Biochemist: The target is an SprT-like domain-containing protein from Flavobacteriales: MDQNIATYIPEAAQGQIHTLLNDKDLQITVKKDRKTRHGDYRKLKNGGHQITVNASLNPCRFLVTLLHEIAHYHAYQFYGNGIKPHGLEWKQMFQKVLVPGVSRDA

The starting binder is a nanobody: QVQLQESGGGLVQAGSSLRLACAATGSISSFRVLGWYRQAPGKQRGMVAIIFRGGFTIYADSVKGRFTISRDNAKNTVYLQMNSLKPEDTATYYCHAKRFKGGSDGGDLEDYWGQGTQVTVSS

How does it sit?

Structural biologist: All structures and binding effects here are computed, not measured. Numbering is sequential along each chain, without an antibody scheme. The binder's Val33, Ile50, Phe52 and Lys98 surround target Phe78, while Phe56 in CDR2 covers a neighbouring helical patch. Binder Arg32 and Arg53 form salt bridges with target Asp25, and CDR3 reaches target His49, Tyr76 and Tyr79.

Biochemist: Each round starts from the best design so far, the parent. What's the likely effect of Y59V?

Structural biologist: Likely no real change. Tyr59 in CDR2 only grazes target Lys96, and valine finds no lasting contact. The parent stays.

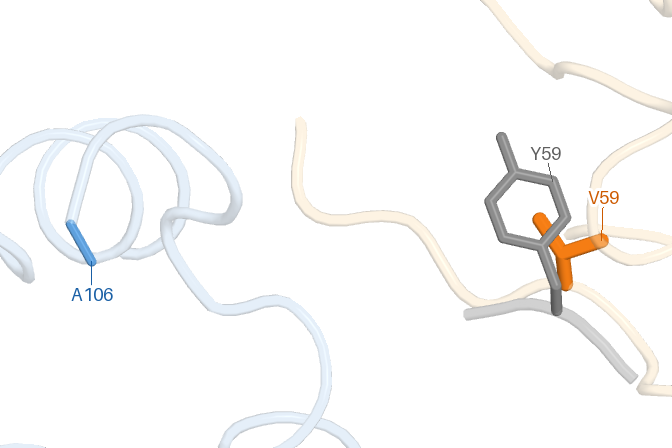
Y59V with target Ala106, showing the old side chain in gray, the new in orange and the target in blue. The close-ups each come from a single predicted structure, whose polar contacts are dashed; the text follows the consensus of the predictions, so the two can differ.

Biochemist: Characterise the effect of F52E with T57G.

Structural biologist: Strongly unfavourable in the prediction, so both are dropped. Binder Phe52 nestles among target His74, Gln77, Phe78 and Met93, whereas binder Thr57 has no stable partner. The variant cannot be placed reliably. Burying a charge in that largely hydrophobic patch is a plausible cause, though glycine could also loosen CDR2.

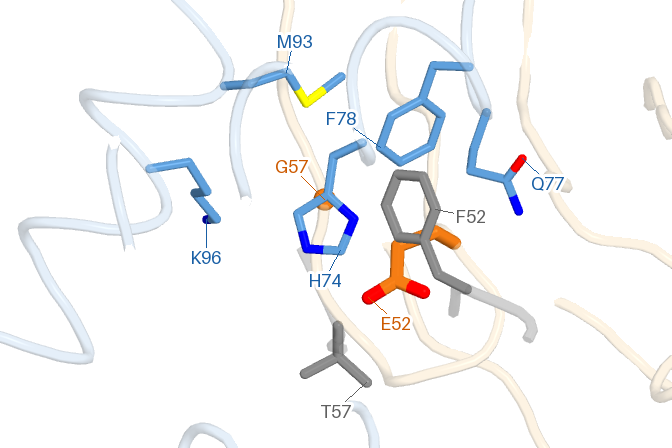
F52E and T57G with target His74, Gln77, Phe78 and Met93.

Biochemist: How does D105S compare with the parent in affinity?

Structural biologist: It is predicted to outperform it and becomes the parent. In CDR3, aspartate hydrogen-bonds to target His49. Serine holds that histidine through its backbone and also bonds to the backbone of target Gly47, suggesting a good fit along this strand. Binder Gly107 takes over Gly106's bond to target Tyr76.

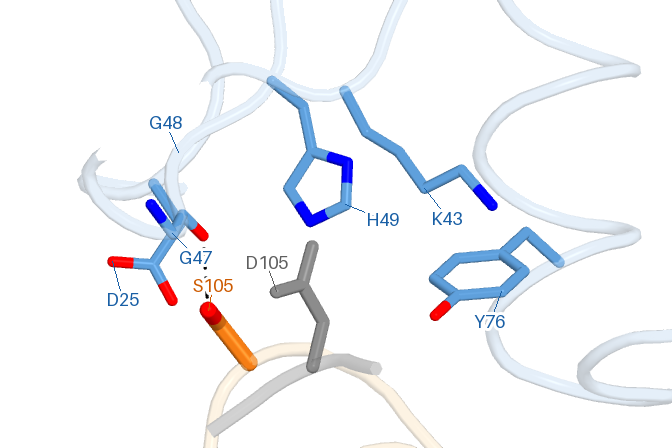
D105S with target Gly47, His49 and Tyr76.

Biochemist: How do V33F and G107H affect recognition?

Structural biologist: Predicted recognition suffers, so neither stays. Binder Phe33 touches target Gln77 and Phe78, and binder His107 trades the bond to target Tyr76 for one to Asn81. Meanwhile binder Lys98 loses target Phe78, and binder Phe52 loses target Met93. The added bulk may displace useful neighbours.

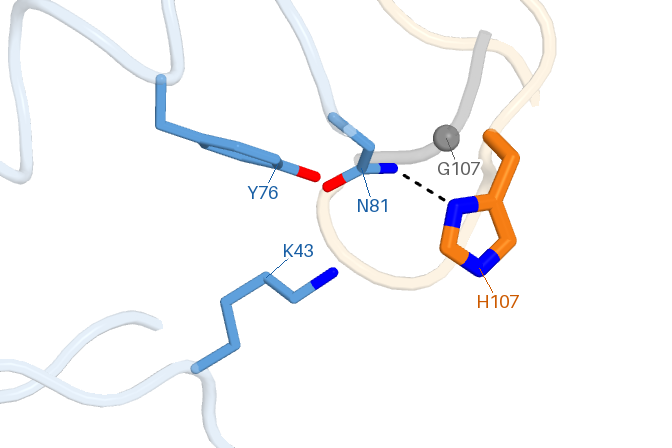
G107H with target Lys43, Tyr76 and Asn81.

Biochemist: Predict the consequence of F52M for engagement.

Structural biologist: Probably weaker engagement, so phenylalanine stays. Methionine keeps target His74 and Phe78 but loses Gln77 and Met93, and a new salt bridge from binder Arg53 to target Asp23 doesn't compensate. This patch seems to need a broad ring as well as hydrophobicity.

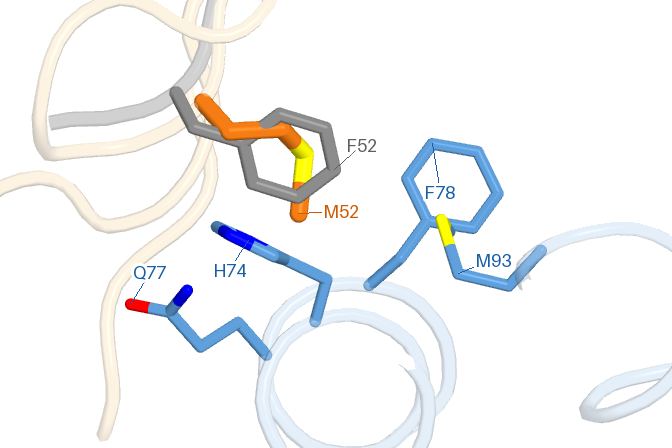
F52M with target His74, Gln77, Phe78 and Met93.

Biochemist: Does T57I with I58Y gain or lose affinity?

Structural biologist: It loses a great deal of predicted affinity and is discarded. Binder Ile57 has no settled contact. Binder Ile58 lies against target Met93 and Lys96; tyrosine leaves Met93, reaches Val97 and hydrogen-bonds to His74. Binder Phe52 loses target Phe78, and binder Phe56 loses target Lys96, so the extra ring may crowd them.

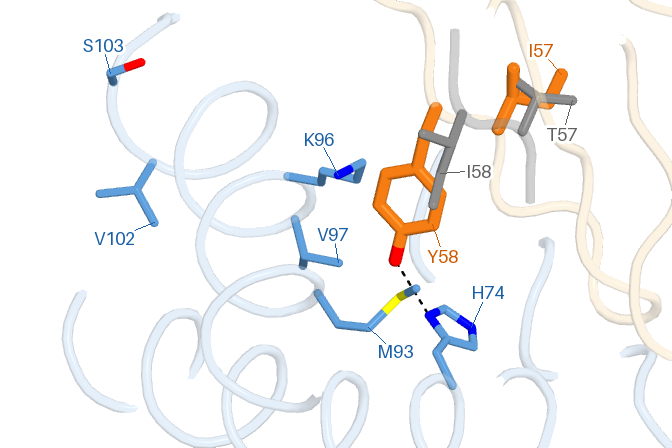
I58Y and T57I with target His74, Met93, Lys96 and Val97.

Biochemist: What's the likely effect of G55Q?

Structural biologist: Likely little difference, and the parent stands. Either residue at this CDR2 position merely brushes target Thr19, so the longer side chain apparently finds little to hold.

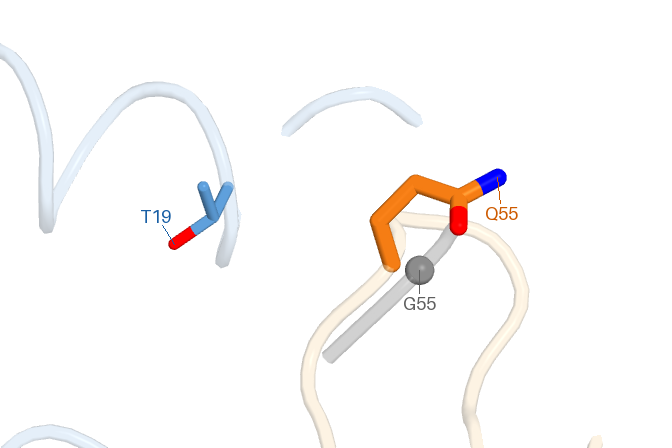
G55Q with target Thr19.

Biochemist: Characterise D108L together with L109V.

Structural biologist: Unfavourable: modelled binding suffers, and both are dropped. Binder position 108 has no regular partner either way. Binder Leu109 rests against target Tyr79 and Gly80, which the shorter valine scarcely reaches. Binder Ser105 also loses its bonds to the target strand, suggesting a wider disturbance of CDR3.

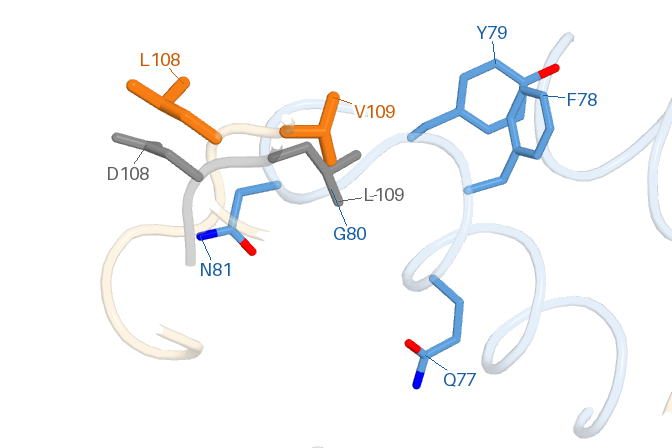
L109V and D108L with target Phe78, Tyr79 and Gly80.

Biochemist: How does F56W compare with the parent?

Structural biologist: It matches it closely in predicted affinity and isn't adopted. Tryptophan keeps phenylalanine's contacts with target Leu20, His74, Lys96 and Val97, adding Thr19 and Met93. There seems to be room for a larger ring, but no reward.

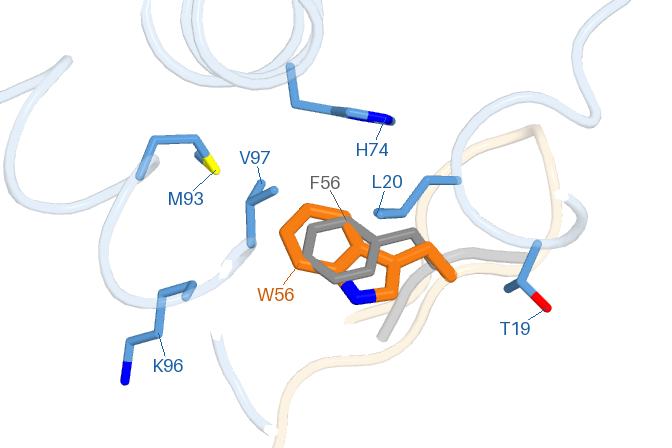
F56W with target Thr19, Leu20, His74, Met93, Lys96 and Val97.

Biochemist: Help me understand what I50F with G106R does to recognition.

Structural biologist: Predicted recognition improves, making this the parent. Binder Phe50 meets target Phe78 as isoleucine did, now ring against ring. Where binder Gly106 only skims target Tyr76, arginine lies along target Lys43, Gly47 and Tyr76 and bonds to the backbone of Leu44. Its long stem and hydrogen-donating tip plausibly suit that surface, but either change could supply the gain.

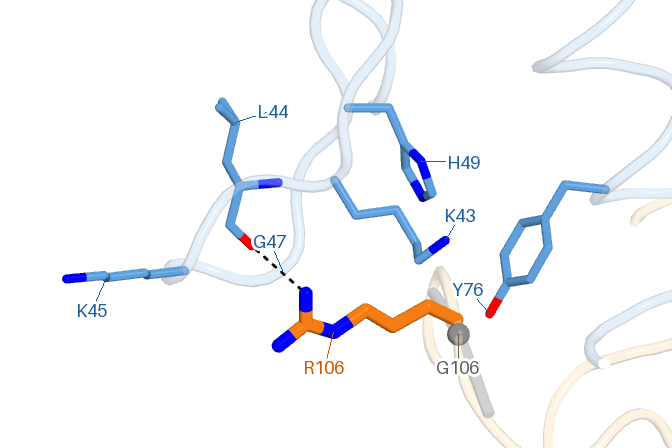
G106R with target Lys43, Leu44, Gly47 and Tyr76.

Biochemist: Predict the consequence of G107W with L109I.

Structural biologist: Probably weaker engagement, so the parent stays. Binder Gly107 bonds through its backbone to target Tyr76 and Asn81; tryptophan instead leans against target Lys43, His49 and Tyr76. Binder Ile109 keeps target Gly80 but loses Tyr79. The pose shifts, and binder Ser105 loses its bond to target Gly47, perhaps because the loop must accommodate the ring.

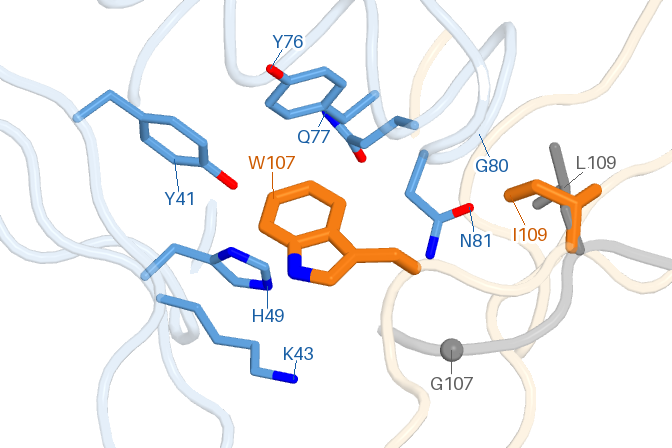
G107W and L109I with target Lys43, His49, Tyr76, Gly80 and Asn81.

Biochemist: Does I58N gain or lose affinity?

Structural biologist: Neither; computed affinity is conserved, and isoleucine stays. Asparagine gives up target Phe78 but hydrogen-bonds to target Lys96, while binder Tyr59 loses its bond to that lysine. It looks like an even trade.

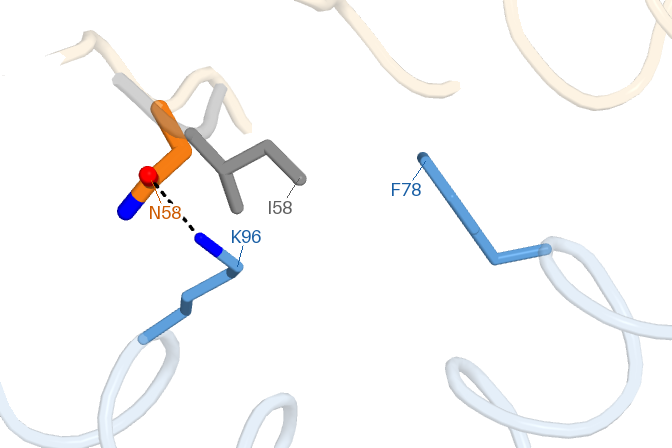
I58N with target Phe78 and Lys96.

Biochemist: What's the likely effect of K98R with R106P?

Structural biologist: Likely a loss in binding, so neither is kept. Binder Arg98 bonds to the backbone of target Phe78 but lacks lysine's packing there. Binder Pro106 touches target Lys43 and makes a backbone bond to Tyr76, but cannot donate arginine's bond to target Leu44. The binder shifts and its Ser105 loses the strand bonds, possibly because proline restricts the loop.

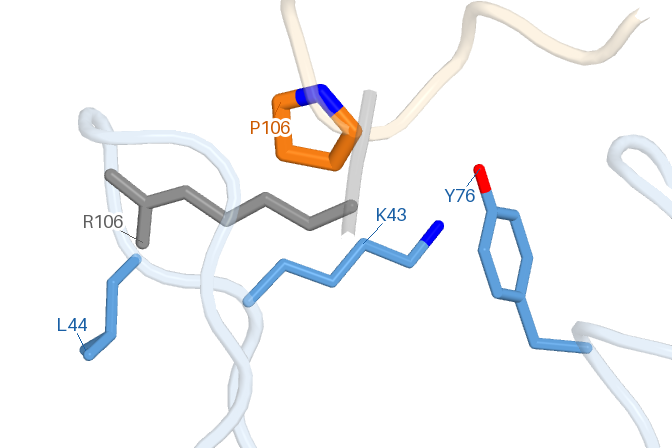
R106P with target Lys43, Leu44 and Tyr76, the old binder laid onto the new pose.

Biochemist: Characterise Y59F with G107R.

Structural biologist: Unfavourable for predicted binding, and the parent stands. Binder Phe59 preserves the backbone bond to target Lys96. Binder Arg107 keeps the bond to target Tyr76 but loses Asn81. Again the pose moves and binder Ser105 lets go of the strand. Glycine may suit this bend best, though its replacements all come paired with another change.

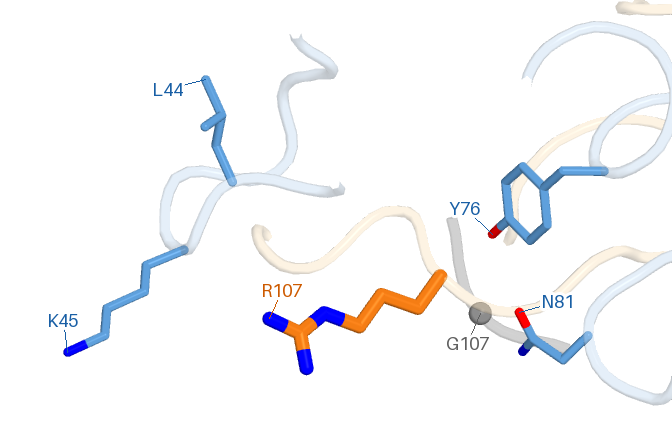
G107R with target Tyr76 and Asn81.

Biochemist: How does S105D with D111H compare with the parent?

Structural biologist: It is expected to outperform it, and both carry forward. Binder Asp105 keeps the backbone bond to target His49, rests against that residue, and bonds to the backbone of Gly48 instead of Gly47, despite the like charge of target Asp25 nearby. Binder Arg106 also gains a bond to target Gly48. Serine's earlier advantage may depend on the surrounding loop, or the gain may come from D111H, although neither residue there has a steady contact to explain it.

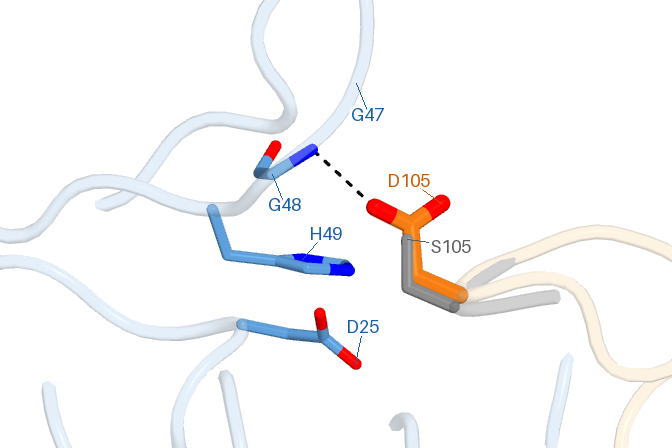
S105D with target Asp25, Gly47, Gly48 and His49.

Biochemist: How does L109Q affect recognition?

Structural biologist: Predicted recognition is essentially the same, so leucine stays. Glutamine exchanges contact with target Tyr79 for Gly80 and bonds to the backbones of target Gln77 and Phe78. Polar bonds apparently offset the lost hydrophobic contact.

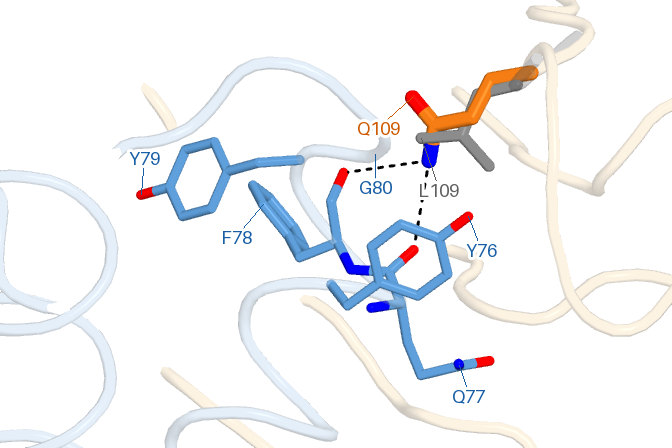
L109Q with target Gln77, Phe78, Tyr79 and Gly80.

Biochemist: Which design is best overall?

Structural biologist: The one carrying I50F, G106R and D111H, with position 105 back at aspartate. It is predicted to be far better than the start, with a confidently modelled interface: QVQLQESGGGLVQAGSSLRLACAATGSISSFRVLGWYRQAPGKQRGMVAFIFRGGFTIYADSVKGRFTISRDNAKNTVYLQMNSLKPEDTATYYCHAKRFKGGSDRGDLEHYWGQGTQVTVSS

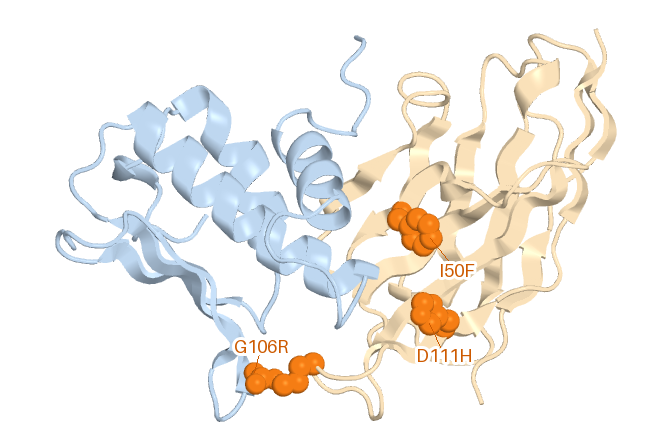
The final complex, with the target pale blue, the binder pale orange and side chains that differ from the start as orange spheres.

Biochemist: What does this target want from a binder?

Structural biologist: The predictions favour an aromatic CDR2 against the helical patch around target His74, Phe78 and Met93. Binder Phe52 has the clearest support, position 56 accepts phenylalanine or tryptophan, and Phe50 belongs to an improving pair. Alongside them, binder Arg32 and Arg53 pair with target Asp25.

In CDR3, they favour Lys98 against target Phe78, a small hydrogen-bonding residue at 105 and arginine at 106 to hold the target's strand backbone, and glycine at 107. Binder position 58 tolerates isoleucine or asparagine, and 109 leucine or glutamine.

They argue against giving up the ring at binder position 52. With less certainty, because the changes come in pairs, they also disfavour bulk at 33, 58 or 107, proline at 106, and valine or isoleucine at 109. New contacts seem to help little when they cost the binder its hold on target Phe78 or the strand around His49.